Substitutions in a minibinder against dihydrofolate reductase

The target is dihydrofolate reductase from bacterium BMS3Abin04.

Target sequence: MKKIIIAAISENNIIGKNGILPWKSKEEMTVFKQLTTNNPVIMGRKTYDSLKRVLKGRTNLILSHSVNERNEKKEVKFFNSFSSVYKFCEKENYEKVFIIGGGEVFKEEINNVDEMFISIMKGDFEGDVFFPEINENIWHINMVVYYSDFILYKYIRNSN

Starting binder: MKTLMIRQRYDEKTGKYYLEIINFDDPNSNKPIEIEVKDPKEFHKKVKELGKLDPEEILKLFQ

Structure prediction before any mutation:
């Protein structure tokens, strides 16, 4: 199973402000949906709460220290560890799983994923949540796509 | 709207790597510009160098 980070970040490495995305880009949201639809998505509890809705067409897998089965829905499941959520994904025979945030989730998993899709949003944004630095000795660019208001990078982990 | 793609291609028959440039603004862009590269490291380095330029400037290098 391939583990994939997908994130939109500013040129100054911001991913959020007070639990809210500091930018609005219809095209970036369309690309995010196109890449993730029909796949499971893993997110932290704070990110899930900030979305205020379930991401449709995707199985939403929420990391939380306290697992409460009352909050589970058909497309929403809760887990207390990455080990348990990845075991669930393997049991379901998913080919891909996307890790979509927030900052603590990215920090924990950036050294464990196989690929990253990173959208660099043009412009300066204020925020208080940061994406981990991408070490170019570990990660190499495999693809770049230029859009009007962002640039999409695909990173692949270097071989040992 | 996407305007330009730069991607790595590996040819399994020859064992060669390529840097491909696809111009989405050109109606005749069904033929990518291809440049042979030694390995994924050289691809990464060239993409970083090209990233200093706007898409229009990148395309001008290969006229």
């Amino acid at each position: 199973m391939k583990k994939i980070i997908i994130a939109a970040i500013s040129e100054n490495n911001i991913i959020g402000k007070n639990g809210i995305l500091p930018w609005k880009s219809k095209e970036e949201m369309t690309v995010f949906k196109q890449l993730t639809t029909n796949n499971p998505v893993i997110m932290g509890r704070k990110t899930y709460d900030s979305l205020k809705r379930v991401l449709k067409g995707r199985t939403n897998l929420i990391l939380s220290h306290s697992v409460n089965e009352r909050n589970e829905k058909k497309e929403v499941k809760f887990f207390n560890s990455f080990s348990s959520v990845y075991k669930f994904c393997e049991k379901e025979n998913y080919e891909k799983v996307f890790i979509i945030g927030g900052g603590e989730v990215f920090k924990e998993e950036i050294n464990n994923v196989d690929e990253m899709f990173i959208s660099i949003m043009k412009g300066d944004f204020e925020g208080d949540v940061f994406f981990p630095e991408i070490n170019e000795n570990i990660w190499h660019i495999n693809m770049v796509v230029y859009y009007s208001d962002f640039i999409l990078y695909k990173y692949i982990r270097n071989s040992n | 709207m996407k305007t330009l793609m730069i991607r790595q291609r590996y040819d399994e028959k020859t064992g060669k790597y390529y840097l491909e440039i696809i111009n989405f603004d050109d109606p005749n862009s069904n033929k990518p510009i291809e440049i042979e590269v030694k390995d994924p490291k050289e691809f990464h380095k060239k993409v970083k160098e090209l990233g200093k330029l706007d898409p229009e400037e990148i395309l001008k290098l290969f006229q």

Every structure and binding outcome here was predicted by computation, and none was measured.

1. The first mutant, I6P+R7L+P40R, was predicted to weaken binding greatly. No reliable bound structure emerged. In the starting binder, I6 had made a backbone hydrogen bond with target V144, while R7 lay against target M143 and P40 against target H140. Proline lacks an amide hydrogen and fits poorly in a strand, so I6P may have disrupted the pairing, although the other substitutions could have contributed.

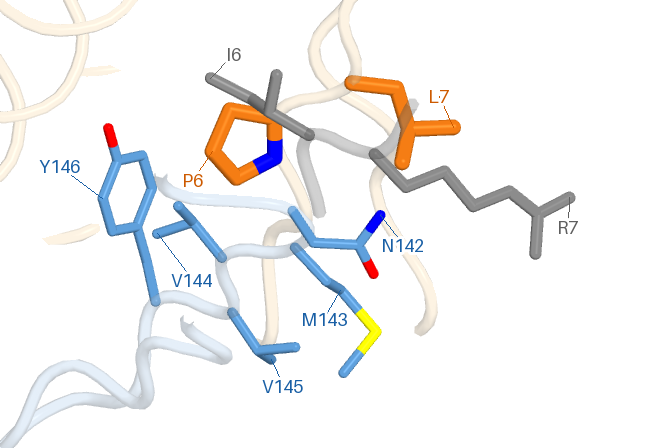
Binder substitutions I6P and R7L beside target N142 to Y146, with old side chains gray, new ones orange and target residues blue. These views use one predicted model apiece and draw its polar contacts as dashes; the discussion ignores those that don't recur across predictions.

2. With K48N+G51A+I58D, computed binding fell steeply from the start, again without a dependable structure. Binder K48, on the first helix, had formed a salt bridge with target E136, which neutral asparagine cannot do. G51 and I58 had only grazed target Y146, but a charge replacing hydrophobic I58 might have unsettled the binder's second helix.

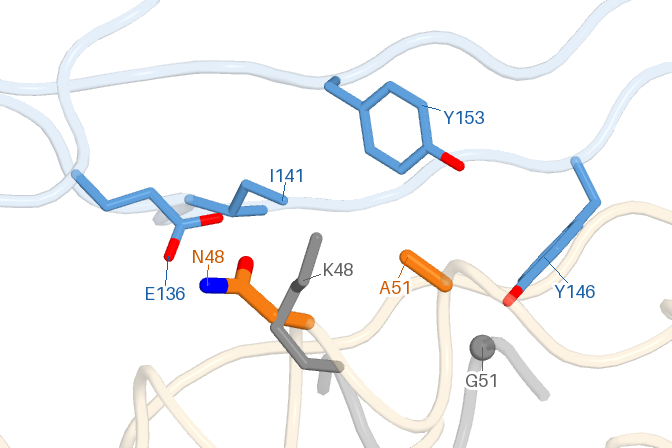
K48N and G51A with target E136, I141, Y146 and Y153.

3. I6L+F43M+V47A made the modelled interaction weaker than the start. The binder's L6 kept the backbone bond to target V144 and added side-chain contact with V144 and Y146. Its M43 and A47 still met target I141. The contacts therefore did not explain the decline, though smaller or more flexible side chains may have filled the space less snugly.

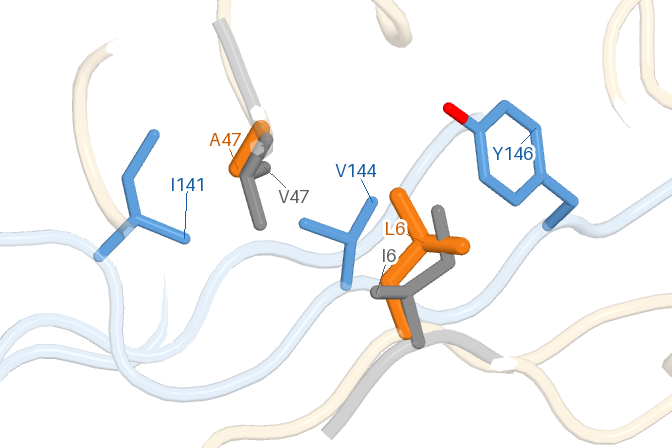
I6L and V47A with target I141, V144 and Y146.

4. M1G+Q8L+K46I was predicted to strengthen binding, and it replaced the start as the best design so far. Binder G1 kept the backbone hydrogen bond to target E27, L8 paired with and rested against target N142 as glutamine had, and position 46 stayed clear of the target. The gains came elsewhere: binder H44 formed a hydrogen bond to target E136, and V47 reached target V144. The helix may have settled better, but no single substitution could be credited.

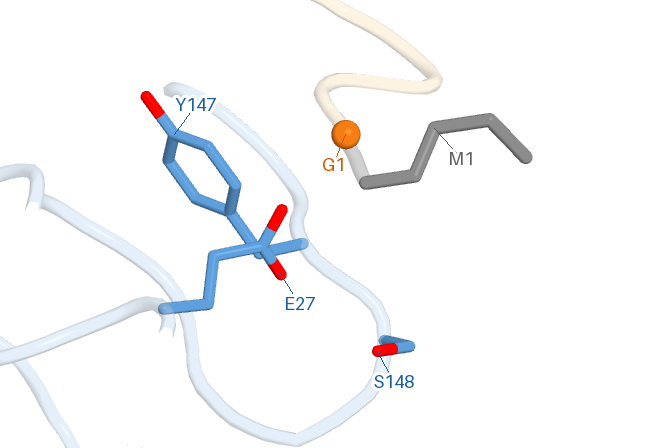
M1G with target E27, Y147 and S148.

5. Adding T3S+L4N+L8F to mutant 4 was predicted to destabilize the complex severely. All three binder positions kept their backbone pairing. However, S3 lost threonine's additional hydrogen bond to the backbone of target Y146, N4 lost leucine's contact with that tyrosine, and F8 no longer nestled against target N142. Backbone pairing alone was apparently not enough.

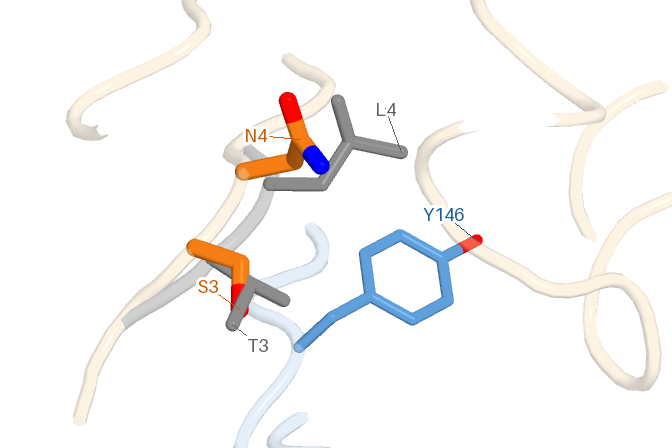
L4N and T3S with target Y146.

6. For L8E+H44K+K48R, the modelled interaction became much weaker than in the best design so far. Binder E8 traded packing against target N142 for a hydrogen bond, and R48 kept the salt bridge to target E136 but left I141. H44 had fitted against target E136, H140 and I141, hydrogen bonding to E136 and the I141 backbone. Lysine managed only H140 contact and a bond to the E136 backbone, suggesting that a flexible chain was a poor stand-in for the ring.

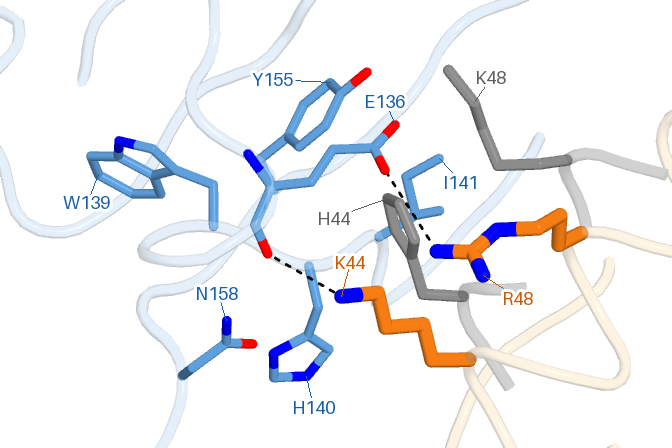
H44K and K48R with target E136, W139, H140 and I141.

7. Computed binding went down with K2L+I6T+L8V. Binder K2 had lain across target V145 and Y147, whereas leucine merely brushed Y146. T6 and V8 held their strand pairing, and new contacts appeared around target Y146 and Y147. But binder G1 lost its bond to target E27 and T3 its bonds to Y146, so a loosened amino terminus may have outweighed those gains.

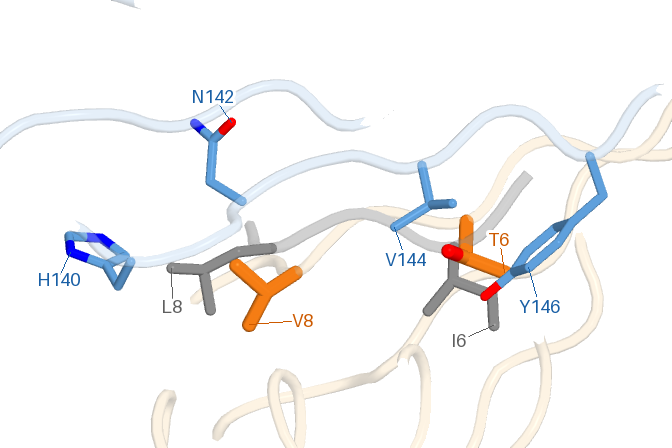
I6T and L8V with target H140, N142, V144 and Y146.

8. K2E+F43Y+L53V was predicted to weaken binding sharply. Binder E2 retained lysine's contacts, V53 remained marginal, and Y43 even added a hydrogen bond to the backbone of target N142. The notable loss was binder L8's packing against N142. The new hydroxyl may have crowded that spot, but the contacts hardly accounted for so large a drop.

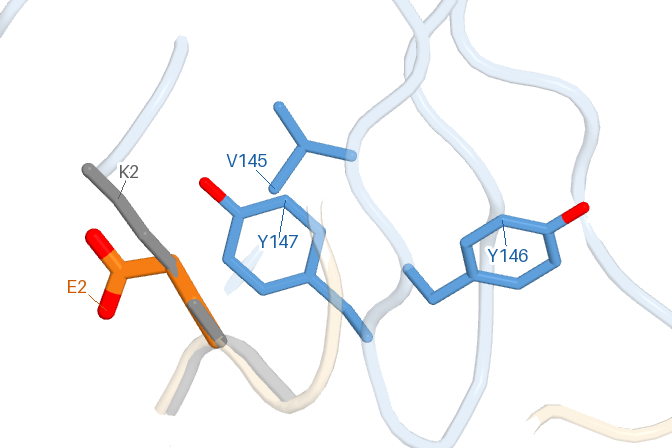
K2E with target V145, Y146 and Y147.

9. L8Y+F43R+I58V was predicted to destabilize the complex substantially. Binder F43 had covered target I141 and N142, while arginine found no lasting contact. Nearby, binder P40 left target H140 and H44 left E136. Y8 kept leucine's contacts, and V58 drew back from target Y146. Although binder L50 and L53 gained backbone bonds to Y146, a charge in place of the phenyl ring plausibly dislodged the helix's near end.

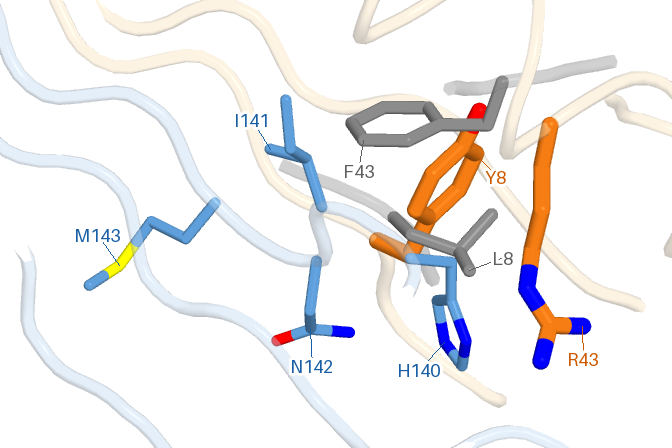
L8Y and F43R with target H140, I141, N142 and M143.

10. The modelled interaction got weaker with G1D+I6V+R7G. Binder D1 lost the backbone bond to target E27 and put a negative charge beside that glutamate, which probably repelled it. V6 stayed paired with target V144. G7 gave up arginine's contact with target M143, and glycine may also have made the strand floppier.

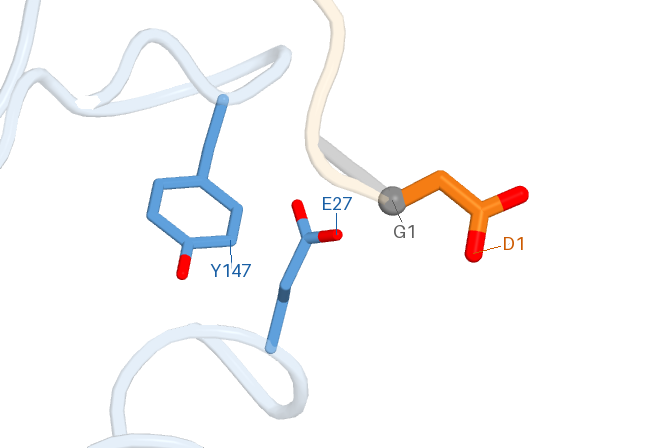
G1D with target E27 and Y147.

11. With G1K+F43V+G51L, computed binding went far down. Despite its positive charge, binder K1 only skimmed target E27 and lost the backbone bond. V43 scarcely reached target I141, and the binder's L8, P40 and H44 all lost interactions. L51 did gain contact with target Y146 and Y153, but that apparently could not offset the losses around the shrunken position 43.

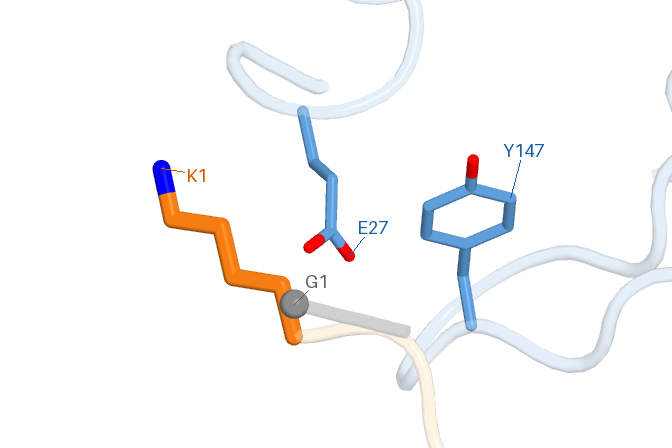
G1K with target E27 and Y147.

12. G1R+L8Y+H44K left the modelled interaction far weaker. Binder R1 kept the bond to target E27 and added backbone pairing with S148. At the other end of the interface, Y8 came unpaired from target N142, K44 only grazed target H140, and binder P40, F43 and V47 shed contacts. As in mutant 6, lysine at 44 accompanied a poorer grip by the helix.

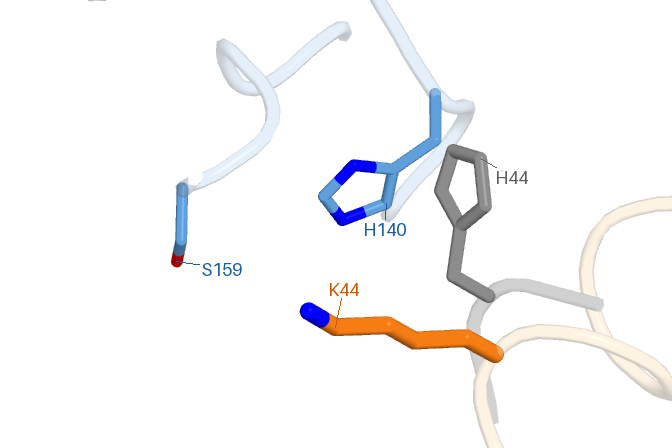
H44K with target H140 and S159, with the old binder laid onto the new pose.

13. G1M+M5I+H44N was predicted to weaken binding. The restored binder M1 bonded to target E27 as glycine had, and I5 kept methionine's contacts with target M143 and V145. N44 held on to target I141 but lost E136 and H140, while binder K48 slipped off I141. Asparagine seemed to reproduce only part of histidine's role.

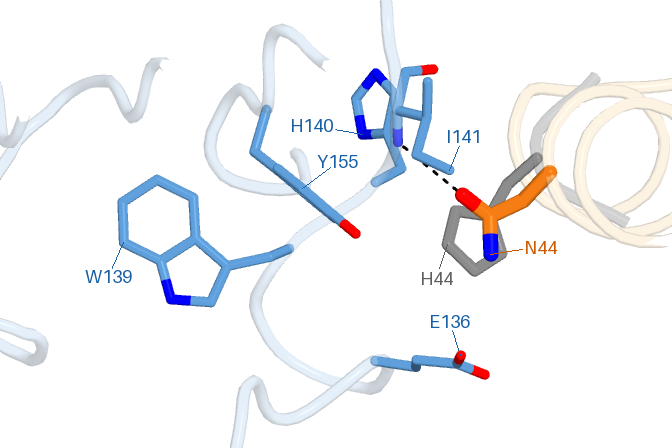
H44N with target E136, W139, H140 and I141.

14. Computed binding dropped heavily with L4F+F43L+V47N, and no trustworthy complex was obtained. Binder L4 had leaned on target Y146, F43 on I141 and N142, and V47 on I141 and V144. Putting polar asparagine into that largely hydrophobic patch while reshaping two other side chains may have spoiled the fit.

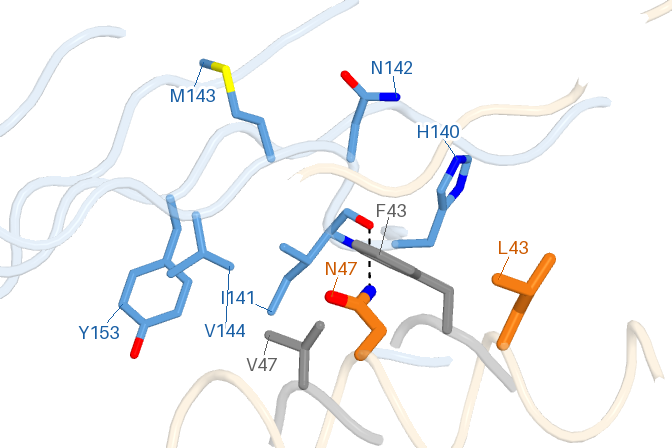
V47N and F43L with target H140 to V144 and Y153.

15. M5Q+R7N+I58V was predicted to stabilize the complex relative to mutant 4, and it became the best design so far. Binder Q5 spanned target M143 and V145 as methionine had. N7 and V58 made lighter contact than their predecessors with target M143 and Y146, respectively. Binder L50 gained a backbone hydrogen bond to Y146, as it had in mutant 9, which also carried I58V. The smaller valine may have made room for that bond, though its effect was never isolated.

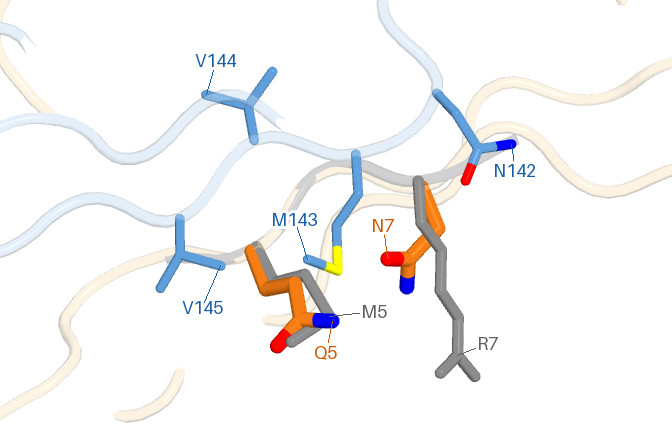
M5Q and R7N with target N142, M143, V144 and V145.

16. I6E+H44E+V58A, built on mutant 15, was predicted to weaken binding drastically. Binder E6 added a hydrogen bond to target Y146, A58 lost touch with the target, and the backbone bond to Y146 passed from binder L50 to G51. E44 kept only contact with target I141, losing histidine's hydrogen bonds. Its negative charge probably sat badly near target E136.

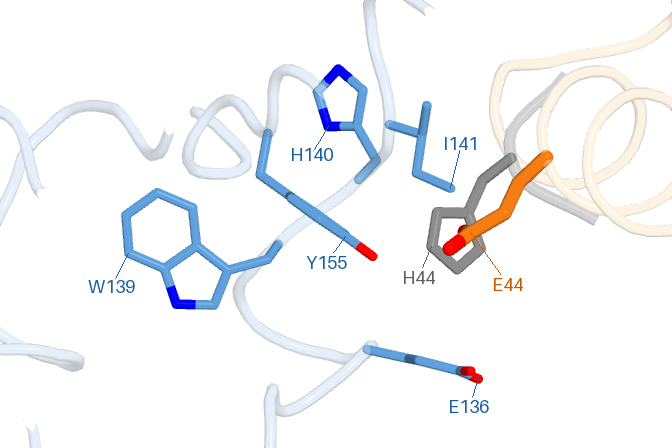
H44E with target E136, W139, H140 and I141.

The best design overall was mutant 15, carrying M1G+M5Q+R7N+Q8L+K46I+I58V. It was predicted to bind more strongly than the start, with a confidently modelled interface.

Final binder: GKTLQINLRYDEKTGKYYLEIINFDDPNSNKPIEIEVKDPKEFHKIVKELGKLDPEEVLKLFQ

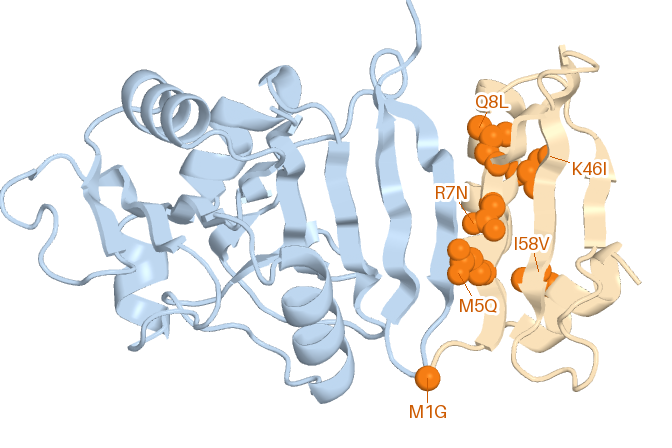
The final complex, with the target pale blue, the binder pale orange and side chains that differ from the start as orange spheres.

Because substitutions always came in threes, the lessons for individual positions remain inferences. The predictions favor a binder strand that pairs its backbone with target N142, V144 and Y146, through L8, I6, L4 and T3. Leucine at 4 and 8 and isoleucine at 6 supply nonpolar packing along it. Positions 2 and 5 appear to want long side chains lying over target V145, as lysine and glutamine did, while position 1 offers its backbone to target E27. Position 7 needed little contact.

On the binder's first helix, the predictions favor aromatic F43 and nonpolar V47 over target I141, P40 against target H140, and H44 combining ring packing with hydrogen bonds to target E136 and I141. K48 sits alongside them. Every mutant that replaced F43, H44 or I6 had weaker computed binding. Around target Y146, the favored design used binder P55 and the backbone of L50, with a modest valine at 58.

The predictions argue against proline within the strand, acidic residues facing target E27 or E136, and polar or undersized replacements in the patch over I141. They also caution against gaining a contact at the edge while loosening that central patch.